How does a small helical protein hold on to a surface made of loops and short strands, where aromatic rings lie among amides, positive charges and stretches of backbone? Rings call for nonpolar packing, while polar groups need new partners when they give up water. That was the problem posed by a site on an L,D-TPase catalytic domain-containing protein from Candidatus Yanofskybacteria.

The target had this sequence: MIRKYAIFGAICFSFLFAYSASASSAGEIAYSDDGKPLPVSDPAMGPQTAPIPPNALNLPKKIVVDLSTQSLSYYYGDQYKVGEFKISSGLPRTPTPVGTFQIQSKIPIKAYAGRNYYLPNTKWNLKITSAGHYIHGAYWHNNFGRPMSHGCVNVSYADMSSLYSFADVGTSVIIRR

The starting design was a 79-residue minibinder: QEPVLSEEEYRENLRAWLENAERARRRGDPEAVRNLLEGARYVLRQFAGQFGIDFADEFDFDFDDFTLEDLRRIVRKLQ

Modelled complex:
């Protein structure tokens, strides 16, 4: 059983802020726009994944975006899932690119602007293409699980803070259907 | 390439900005409200410029002091 990895000691000594920083990714209670809790698997709890052995923390990091399910999962190596949550990717006319990428830069705060939108002070931005596609937090909608963007991968602020802390420049990003 | 919006598409866009700002207000996120009002102000300027509308004069508000109540009034009148 994967949950028998209790020896990985993730709980032992650096656990506190990772879990307290992301109530929604640690057994999330997502809220609707009227303030009512949405049905979620694990709000404000520990990770939805098996505990991770200490030596797995040295494995290469990986982010997987599944456009068909509108979800993002992230891992140490190929099998040690750290977390998973719903995202919003590009609309059909402005699709999120499929392929294998690497995080090119981490930008704590940036603005996104177009002819008919301006989104200042957007937090936790991970650049994934030279053409300007990002994985980033989104404060302007709560429709995660549905395509909404002009090509970027939108993540709730609750989930993005944890993903941003996890990810490094050079972390692999796989975007698939 | 970003689309040029029709008048009705601008109205729908502004309704969405208001709805998102109201959601942010209800969840107690004043930073998000401020940022969304900045976005709504930007969209309103684009709308005004494209169709030659002087929203500030028509609704008696100041673009430099744009409030959630101003956005509510505008969206209500544009319905």
């Amino acid at each position: 059983m994967i949950r028998k990895y209790a020896i990985f000691g993730a709980i032992c000594f650096s656990f506190l802020f990772a879990y307290s920083a992301s109530a929604s990714s640690a057994g999330e209670i997502a809220y609707s726009d009227d303030g009512k809790p949405l049905p979620v698997s694990d709000p404000a709890m520990g990770p939805q994944t098996a505990p991770i052995p200490p030596n797995a923390l040295n494995l290469p990091k990986k982010i997987v975006v599944d456009l068909s399910t509108q979800s993002l999962s992230y891992y140490y190596g190929d099998q040690y899932k750290v977390g998973e949550f719903k995202i919003s990717s590009g609309l059909p006319r402005t699709p999120t690119p499929v392929g294998t990428f690497q995080i090119q830069s981490k930008i704590p705060i940036k603005a996104y602007a177009g002819r008919n939108y301006y989104l200042p002070n957007t937090k936790w931005n991970l650049k994934i293409t030279s053409a300007g596609h990002y994985i980033h937090g989104a404060y302007w909608h709560n429709n995660f699980g549905r395509p909404m963007s002009h090509g970027c991968v939108n993540v709730s602020y609750a989930d993005m803070s944890s993903l941003y802390s996890f990810a490094d420049v050079g972390t692999s990003v796989i975007i698939r259907r | 390439q970003e689309p040029v919006l029709s008048e009705e598409e601008y109205r729908e866009n502004l309704r969405a900005w208001l709805e998102n700002a109201e959601r942010a207000r209800r969840r107690g996120d004043p930073e998000a409200v401020r940022n969304l009002l900045e976005g709504a102000r930007y969209v309103l300027r684009q709308f005004a410029g494209q169709f030659g509308i002087d929203f500030a004069d028509e609704f008696d508000f100041d673009f430099d002091d744009f409030t959630l109540e101003d956005l509510r009034r505008i969206v209500r009148k544009l319905q």

All the structures and outcomes here came from a structure prediction model, so real binding may differ.

At the start, the binder's N-terminal loop lay along target Gly114 to Tyr117. From its first helix, Trp17 rested against target Tyr117 and Leu119, and Asn20 hydrogen-bonded to the backbone of target Trp140. Its second helix met target Tyr118, Asn121, Tyr139 and their neighbors, with binder Glu31 forming a salt bridge to target Lys123. Each trial applied a group of mutations to the best binder so far, the running best.

Trial 1 changed leucine 36 to phenylalanine, glutamate 38 to glutamine and glycine 39 to alanine, and predicted affinity was lower. All three sat in the binder's second helix, where Leu36 had nestled against target Tyr139 and Trp140 while the other two grazed target Tyr118. Extra bulk may have crowded this face, but the variant could not be placed reliably, and it was dropped.

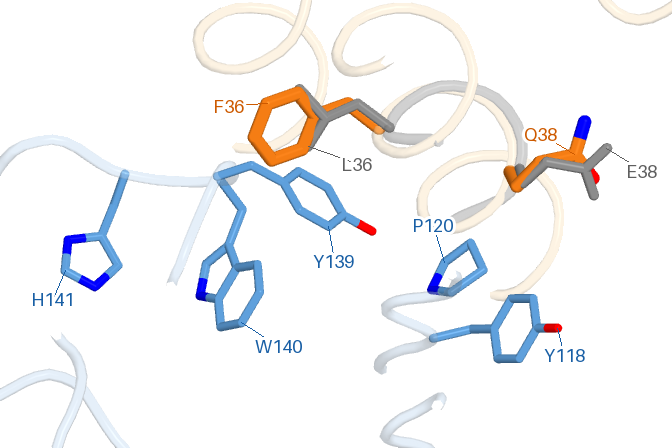
Leucine 36 to phenylalanine and glutamate 38 to glutamine are overlaid on the earlier pose, with old side chains gray, new ones orange, and target Tyr118, Pro120, Tyr139 and Trp140 blue. Each close-up shows one of several predicted models, with close polar atoms joined by dashes; the text goes by what most predictions agree on, which may be fewer bonds.

In trial 2, asparagine 35 to isoleucine, tyrosine 42 to methionine and glutamine 46 to aspartate were predicted to destabilize the complex greatly. Binder Asn35 had hydrogen-bonded to target Asn121, and binder Tyr42 to the backbone of target Gly114. No dependable arrangement emerged, but neither nonpolar replacement would be expected to reproduce those bonds.

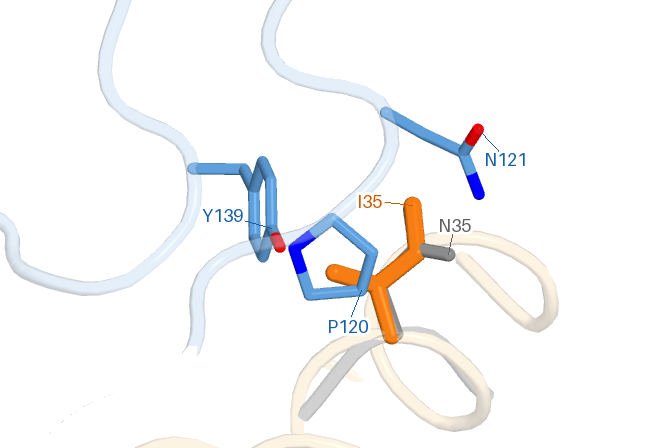
Asparagine 35 to isoleucine is laid onto the earlier pose beside target Pro120, Asn121 and Tyr139.

Trial 3 combined arginine 26 to glutamine, asparagine 35 to aspartate and glutamine 46 to glutamate, and was computed to be very unfavorable. Of these binder residues, only Asn35 had been closely engaged, lying against target Pro120, Asn121 and Tyr139. Aspartate keeps the shape but trades a hydrogen-bond donor for a charge, which may be costly there. With the binding geometry uncertain, that remained an inference.

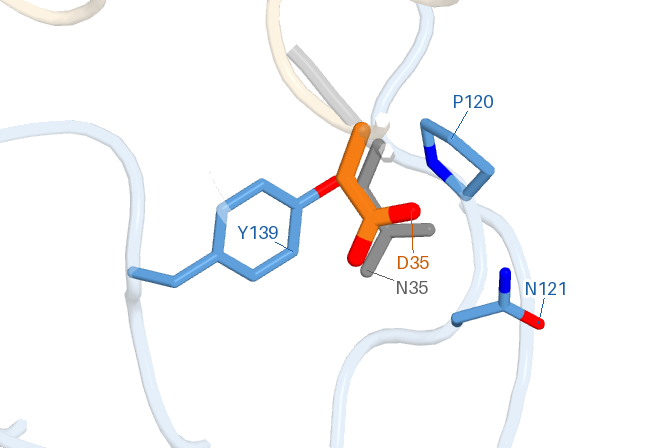
Asparagine 35 to aspartate appears with target Pro120, Asn121 and Tyr139.

With leucine 5 to valine, asparagine 20 to aspartate and arginine 27 to glutamate, trial 4 had far lower predicted affinity. Binder Asn20 had bonded to the backbone of target Trp140, and binder Arg27 had brushed target Tyr139. Two new carboxylates may have suited this aromatic loop poorly, though there was no trustworthy structure to check. The starting design remained the running best.

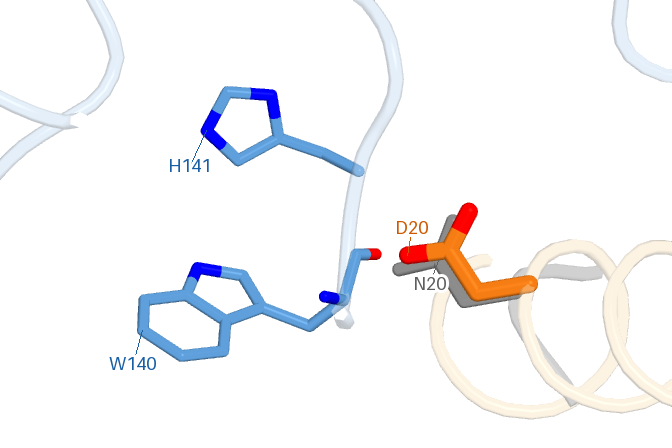
Asparagine 20 to aspartate is superimposed on the earlier pose near target Trp140 and His141.

Trial 5 took tryptophan 17 to tyrosine, asparagine 35 to aspartate and glutamine 46 to arginine, a set predicted to be very harmful. The amide facing target Asn121 was again removed, the ring against target Tyr117 and Leu119 shrank, and a positive charge arrived where binder Gln46 had skimmed target Arg115. The model could not settle on a placement, and these effects could not be separated.

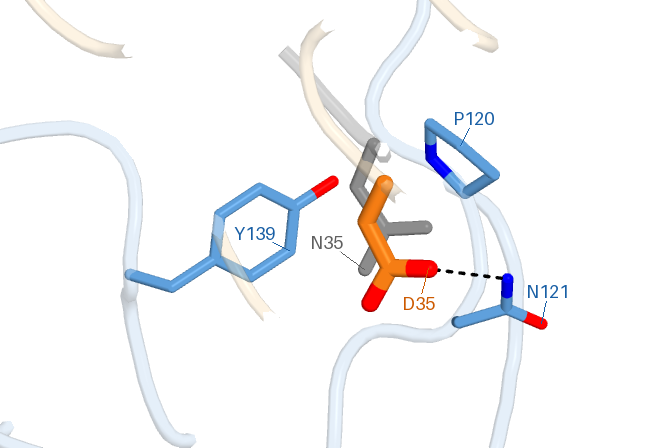
Target Pro120, Asn121 and Tyr139 are drawn around the mutation of asparagine 35 to aspartate.

Trial 6 took leucine 5 to valine, tryptophan 17 to tyrosine and valine 43 to leucine, a set predicted to stabilize the complex. Binder Tyr17 exchanged the tryptophan's packing for a hydrogen bond to the backbone of target Tyr118. The longer binder Leu43 settled against target Asn116 and Tyr117, which valine had hardly reached, and binder position 5 moved from target Asn116 to Arg115.

As the binder shifted, its Glu2 lost contact with target Gly114 and a bond to target Tyr117, and its Asn35 left target Pro120. The gains apparently outweighed this, and the variant became the running best. Two of its mutations had appeared in rejected trials, a reminder that a group's outcome does not describe each member.

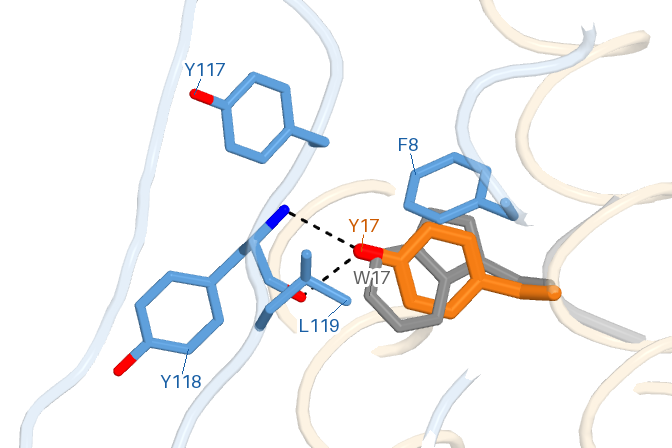
Tryptophan 17 to tyrosine is shown with target Phe8, Tyr117, Tyr118 and Leu119, the old binder laid onto the new pose.

In trial 7, asparagine 13 to serine, alanine 16 to serine and aspartate 29 to asparagine lowered predicted affinity sharply. Only binder Asn13, in the first helix, had held a steady contact, a hydrogen bond to the backbone of target Asn116. The variant's position was unresolved, and the contacts did not explain so large a loss.

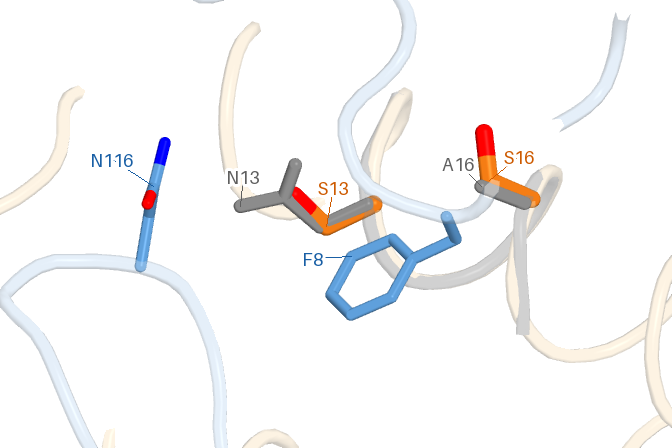
Asparagine 13 to serine and alanine 16 to serine are overlaid on the earlier pose near target Phe8 and Asn116.

Trial 8 brought glutamate 12 to tyrosine, asparagine 13 to phenylalanine and tyrosine 42 to isoleucine, and was computed to be strongly unfavorable. A phenylalanine side chain could not replace the bond to target Asn116, and isoleucine removed the ring that had leaned on target Tyr118. Either might have mattered, but no credible complex was obtained.

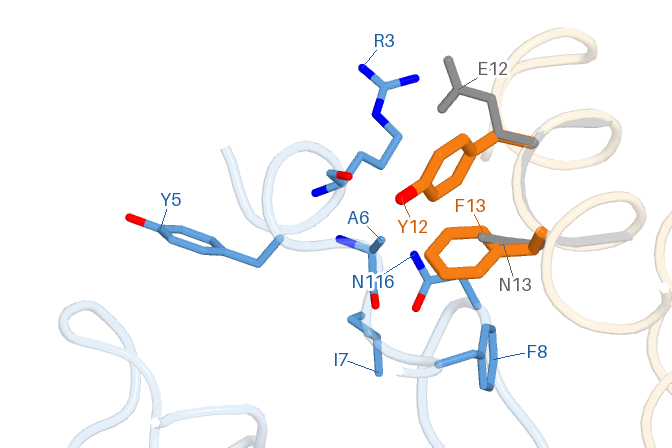
Asparagine 13 to phenylalanine and glutamate 12 to tyrosine are placed on the earlier pose with target residues including Tyr5, Phe8 and Asn116.

Glutamate 12 to glutamine, asparagine 13 to phenylalanine and asparagine 35 to serine, in trial 9, were predicted to destabilize the complex severely. Each interface helix lost an amide, one that had bonded to target Asn116 and the other to target Asn121. Serine may have been too short to stand in at position 35, although its placement was uncertain.

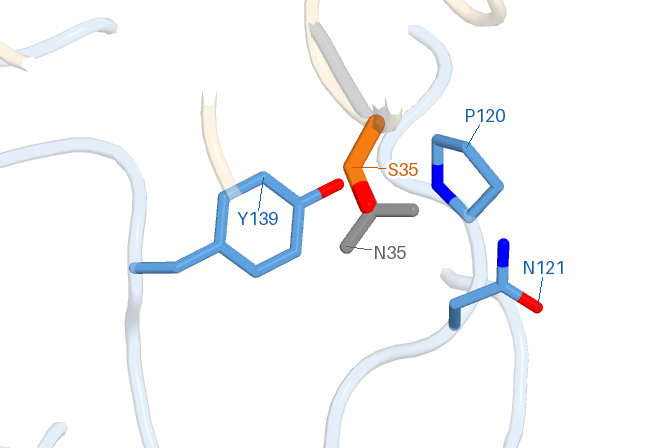
Asparagine 35 to serine is set onto the earlier pose next to target Pro120, Asn121 and Tyr139.

Trial 10 changed valine 4 to proline, asparagine 13 to serine and asparagine 20 to methionine, and predicted affinity was much higher. Binder Asn20 had by then only grazed target Trp140, whereas methionine, flexible and nonpolar, packed against both Trp140 and Phe15 of the target. Binder Ser13 kept the bond to the backbone of target Asn116 and added one to its side chain, so the serine rejected with trial 7 could be accommodated in this setting.

The pose also moved. Binder Pro4 made a backbone hydrogen bond to target Arg115, which valine had scarcely touched, while binder Pro3 gained a similar bond and binder Glu2 a salt bridge to the same arginine. Proline restricts backbone motion and may have helped shape the loop. All three mutations entered the running best, with the credit shared.

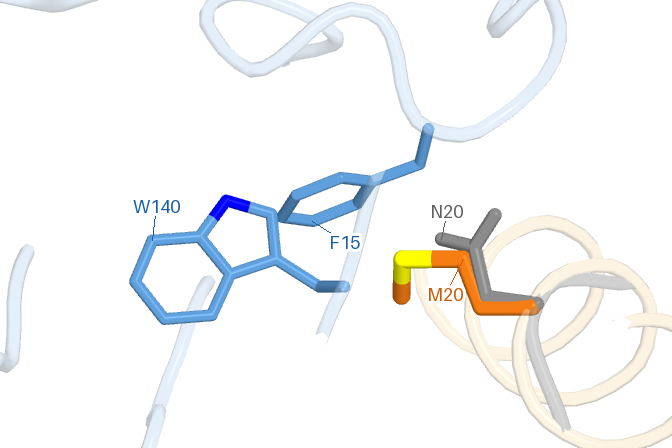
Asparagine 20 to methionine is shown with target Phe15 and Trp140, the old binder superimposed on the new pose.

Trial 11 combined serine 6 to threonine, phenylalanine 63 to lysine and aspartate 70 to threonine, and was predicted to be helpful. Binder Thr6 only brushed target Arg115, as serine had. Positions 63, in a binder loop, and 70, in the third helix, had no lasting target contact before or after. The binder shifted, but these contacts offered no explanation for the gain. This variant became the running best.

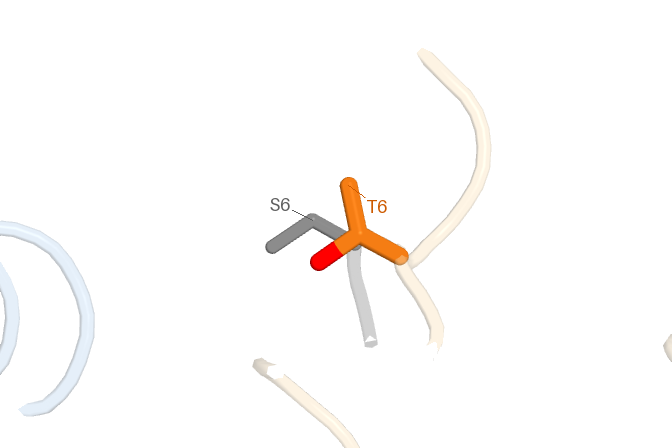
Serine 6 to threonine appears with no target residue close enough to draw.

In trial 12, tyrosine 17 to histidine, arginine 27 to aspartate and glutamate 38 to proline were computed to be highly unfavorable. In the running best, binder Tyr17 bonded to the backbone of target Tyr118, and binder Arg27 to that of target Tyr139 while lying against target Asn142. Binder Glu38 rested on target Pro120 and bonded to target Asn121. The variant could not be positioned with confidence, but shorter side chains plausibly fell short of those partners, and proline may have distorted the second helix.

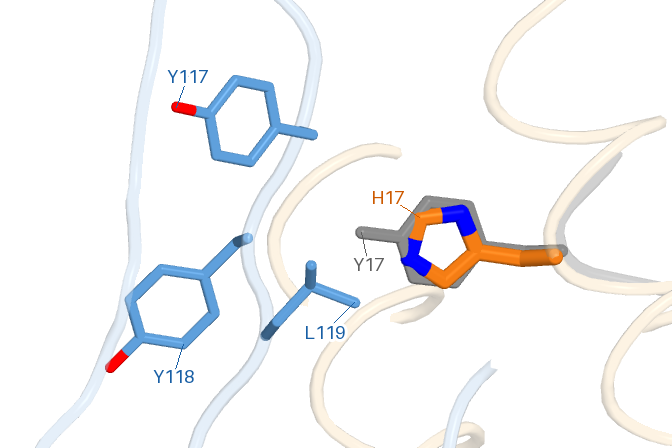
Tyrosine 17 to histidine is drawn beside target Tyr117, Tyr118 and Leu119.

Trial 13, with glutamate 19 to aspartate, arginine 27 to asparagine and leucine 36 to arginine, gave much lower predicted affinity. Binder Arg27 and Leu36 had both engaged target Tyr139, by a hydrogen bond and by packing respectively. Shortening one and charging the other probably disturbed that patch, though the new contacts could not be established.

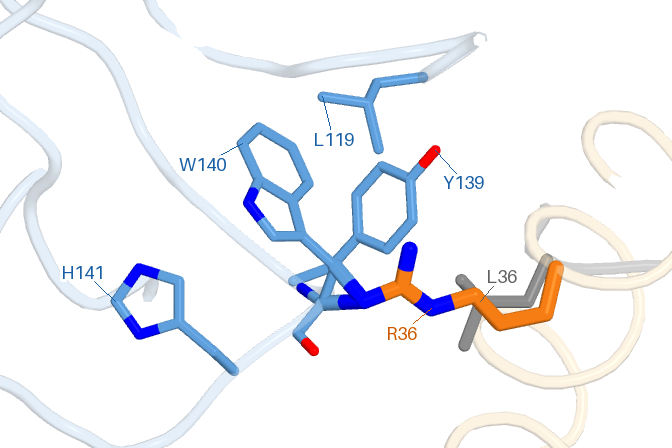
Leucine 36 to arginine appears among target Leu119, Tyr139, Trp140 and His141.

Alanine 32 to asparagine, leucine 36 to phenylalanine and tyrosine 42 to arginine made up trial 14, which was predicted to be very harmful. Binder positions 32 and 36 still met target Tyr139, position 42 still met target Tyr118, and the phenylalanine even reached target Trp140. Yet the binder moved, and its Arg27 lost the bond to the backbone of target Tyr139. Larger side chains may have displaced it, so added packing was no guarantee of improvement.

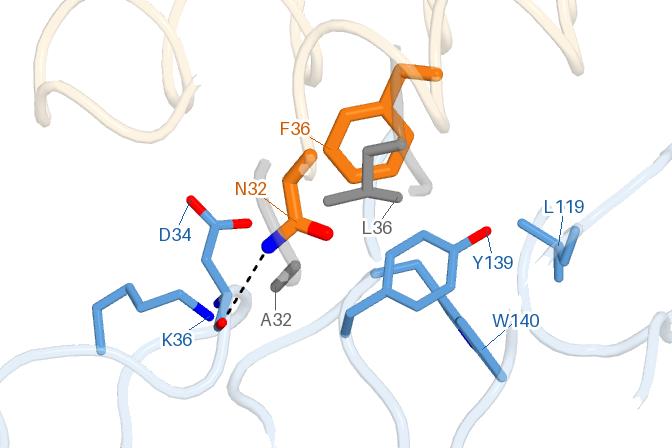
Leucine 36 to phenylalanine and alanine 32 to asparagine are shown with target residues including Leu119, Tyr139 and Trp140.

Trial 15 changed methionine 20 to valine, arginine 27 to glutamine and glutamate 38 to valine, and was predicted to destabilize the complex greatly. The valines still touched target Trp140 and Pro120, respectively, but the bond from position 38 to target Asn121 vanished, and binder Gln27 found no steady partner. In the shifted pose, binder Tyr17 also came away from target Leu119. The remaining nonpolar contact seemed unable to cover these losses.

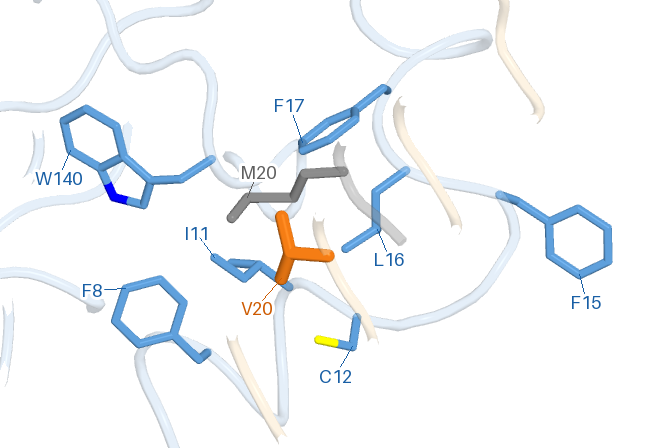
Methionine 20 to valine is drawn with target residues including Ile11, Phe15 and Trp140.

In trial 16, tyrosine 17 to phenylalanine, glutamate 19 to tyrosine and glutamate 38 to leucine were computed to be very unfavorable. With the binder repositioned, its Phe17 lay against target Tyr117 and Leu119 but, lacking a hydroxyl, made no bond to target Tyr118. Binder Leu38 likewise kept target Pro120 and lost the bond to target Asn121, while position 19 stayed unengaged. The missing hydrogen bonds were a likely cause, though neither loss was tested alone.

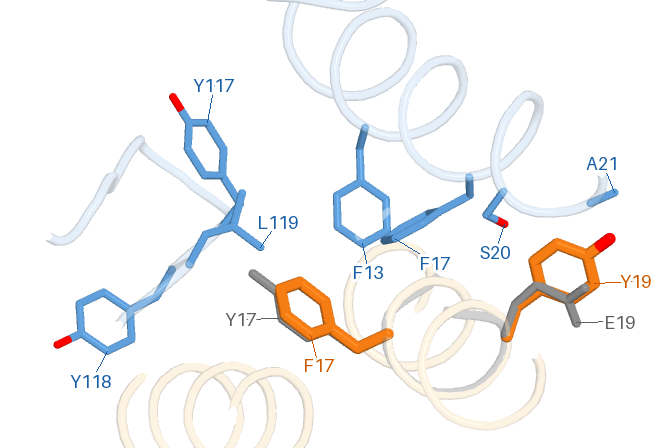
Tyrosine 17 to phenylalanine and glutamate 19 to tyrosine appear with target Phe13, Phe17, Tyr117, Tyr118 and Leu119, the old binder laid onto the new pose.

Trial 17 took proline 4 to serine, glutamate 31 to methionine and glutamate 38 to valine, and predicted affinity fell steeply. It removed the carboxylates that had paired with target Lys123 and Asn121, and may have loosened the loop beside target Arg115. No reliable structure was available to distinguish these possibilities, and the running best stood.

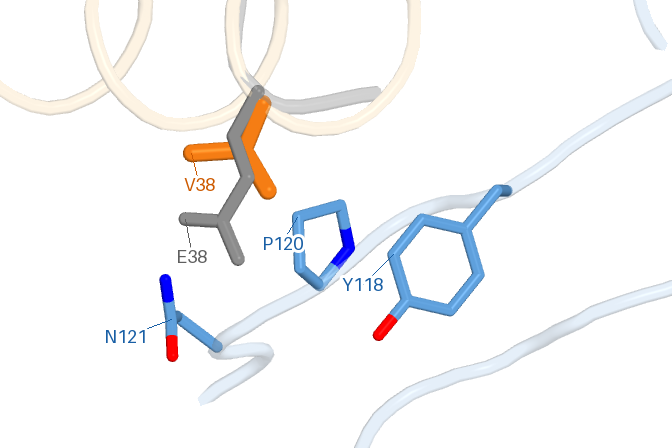
Glutamate 38 to valine is overlaid on the earlier pose near target Tyr118, Pro120 and Asn121.

The best design overall came from trial 11 and also carried the mutations of trials 6 and 10. Its interface was modelled with confidence, and its predicted affinity was far higher than at the start.

This was its sequence: QEPPVTEEEYRESLRAYLEMAERARRRGDPEAVRNLLEGARYLLRQFAGQFGIDFADEFDFDKDDFTLETLRRIVRKLQ

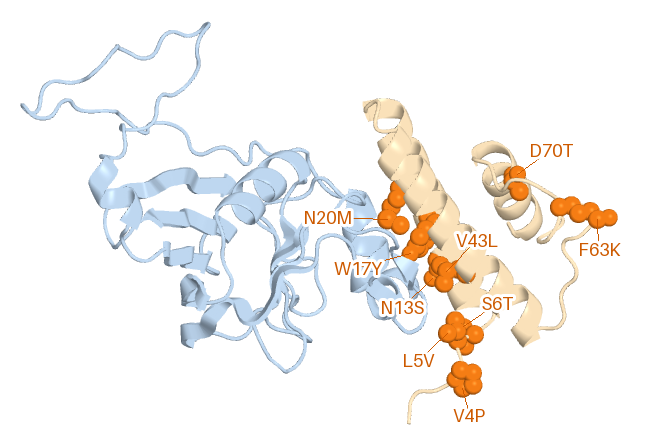
The whole final complex is shown with the target pale blue, the binder pale orange and the side chains that differ from the start as orange spheres.

So what did this target want from a binder? The predictions favored surrounding target Arg115 with acidic side chains at binder positions 2 and 9, backbone bonds from prolines at 3 and 4, and a small nonpolar valine at 5. Along the binder's first helix, they favored a small hydrogen-bonding serine at 13 for target Asn116, a tyrosine at 17 for the backbone of target Tyr118, a flexible methionine at 20 for target Trp140, and a long arginine at 27 for the backbone of target Tyr139.

On the second helix, the preferred polar residues were binder Glu31, facing target Lys123, and binder Asn35 and Glu38, sharing target Asn121. Packing came from binder Ala32 and Leu36 on target Tyr139, binder Tyr42 on target Tyr118, and binder Leu43 on target Asn116 and Tyr117.

Because mutations always came in groups, each single preference remained an inference. Taken together, the predictions argued against extra bulk at binder positions 32 and 36, phenylalanine at 13, shortening Arg27, replacing Asn35 or Tyr42, and giving up the hydrogen bonds at 17 and 38 for nonpolar contact alone.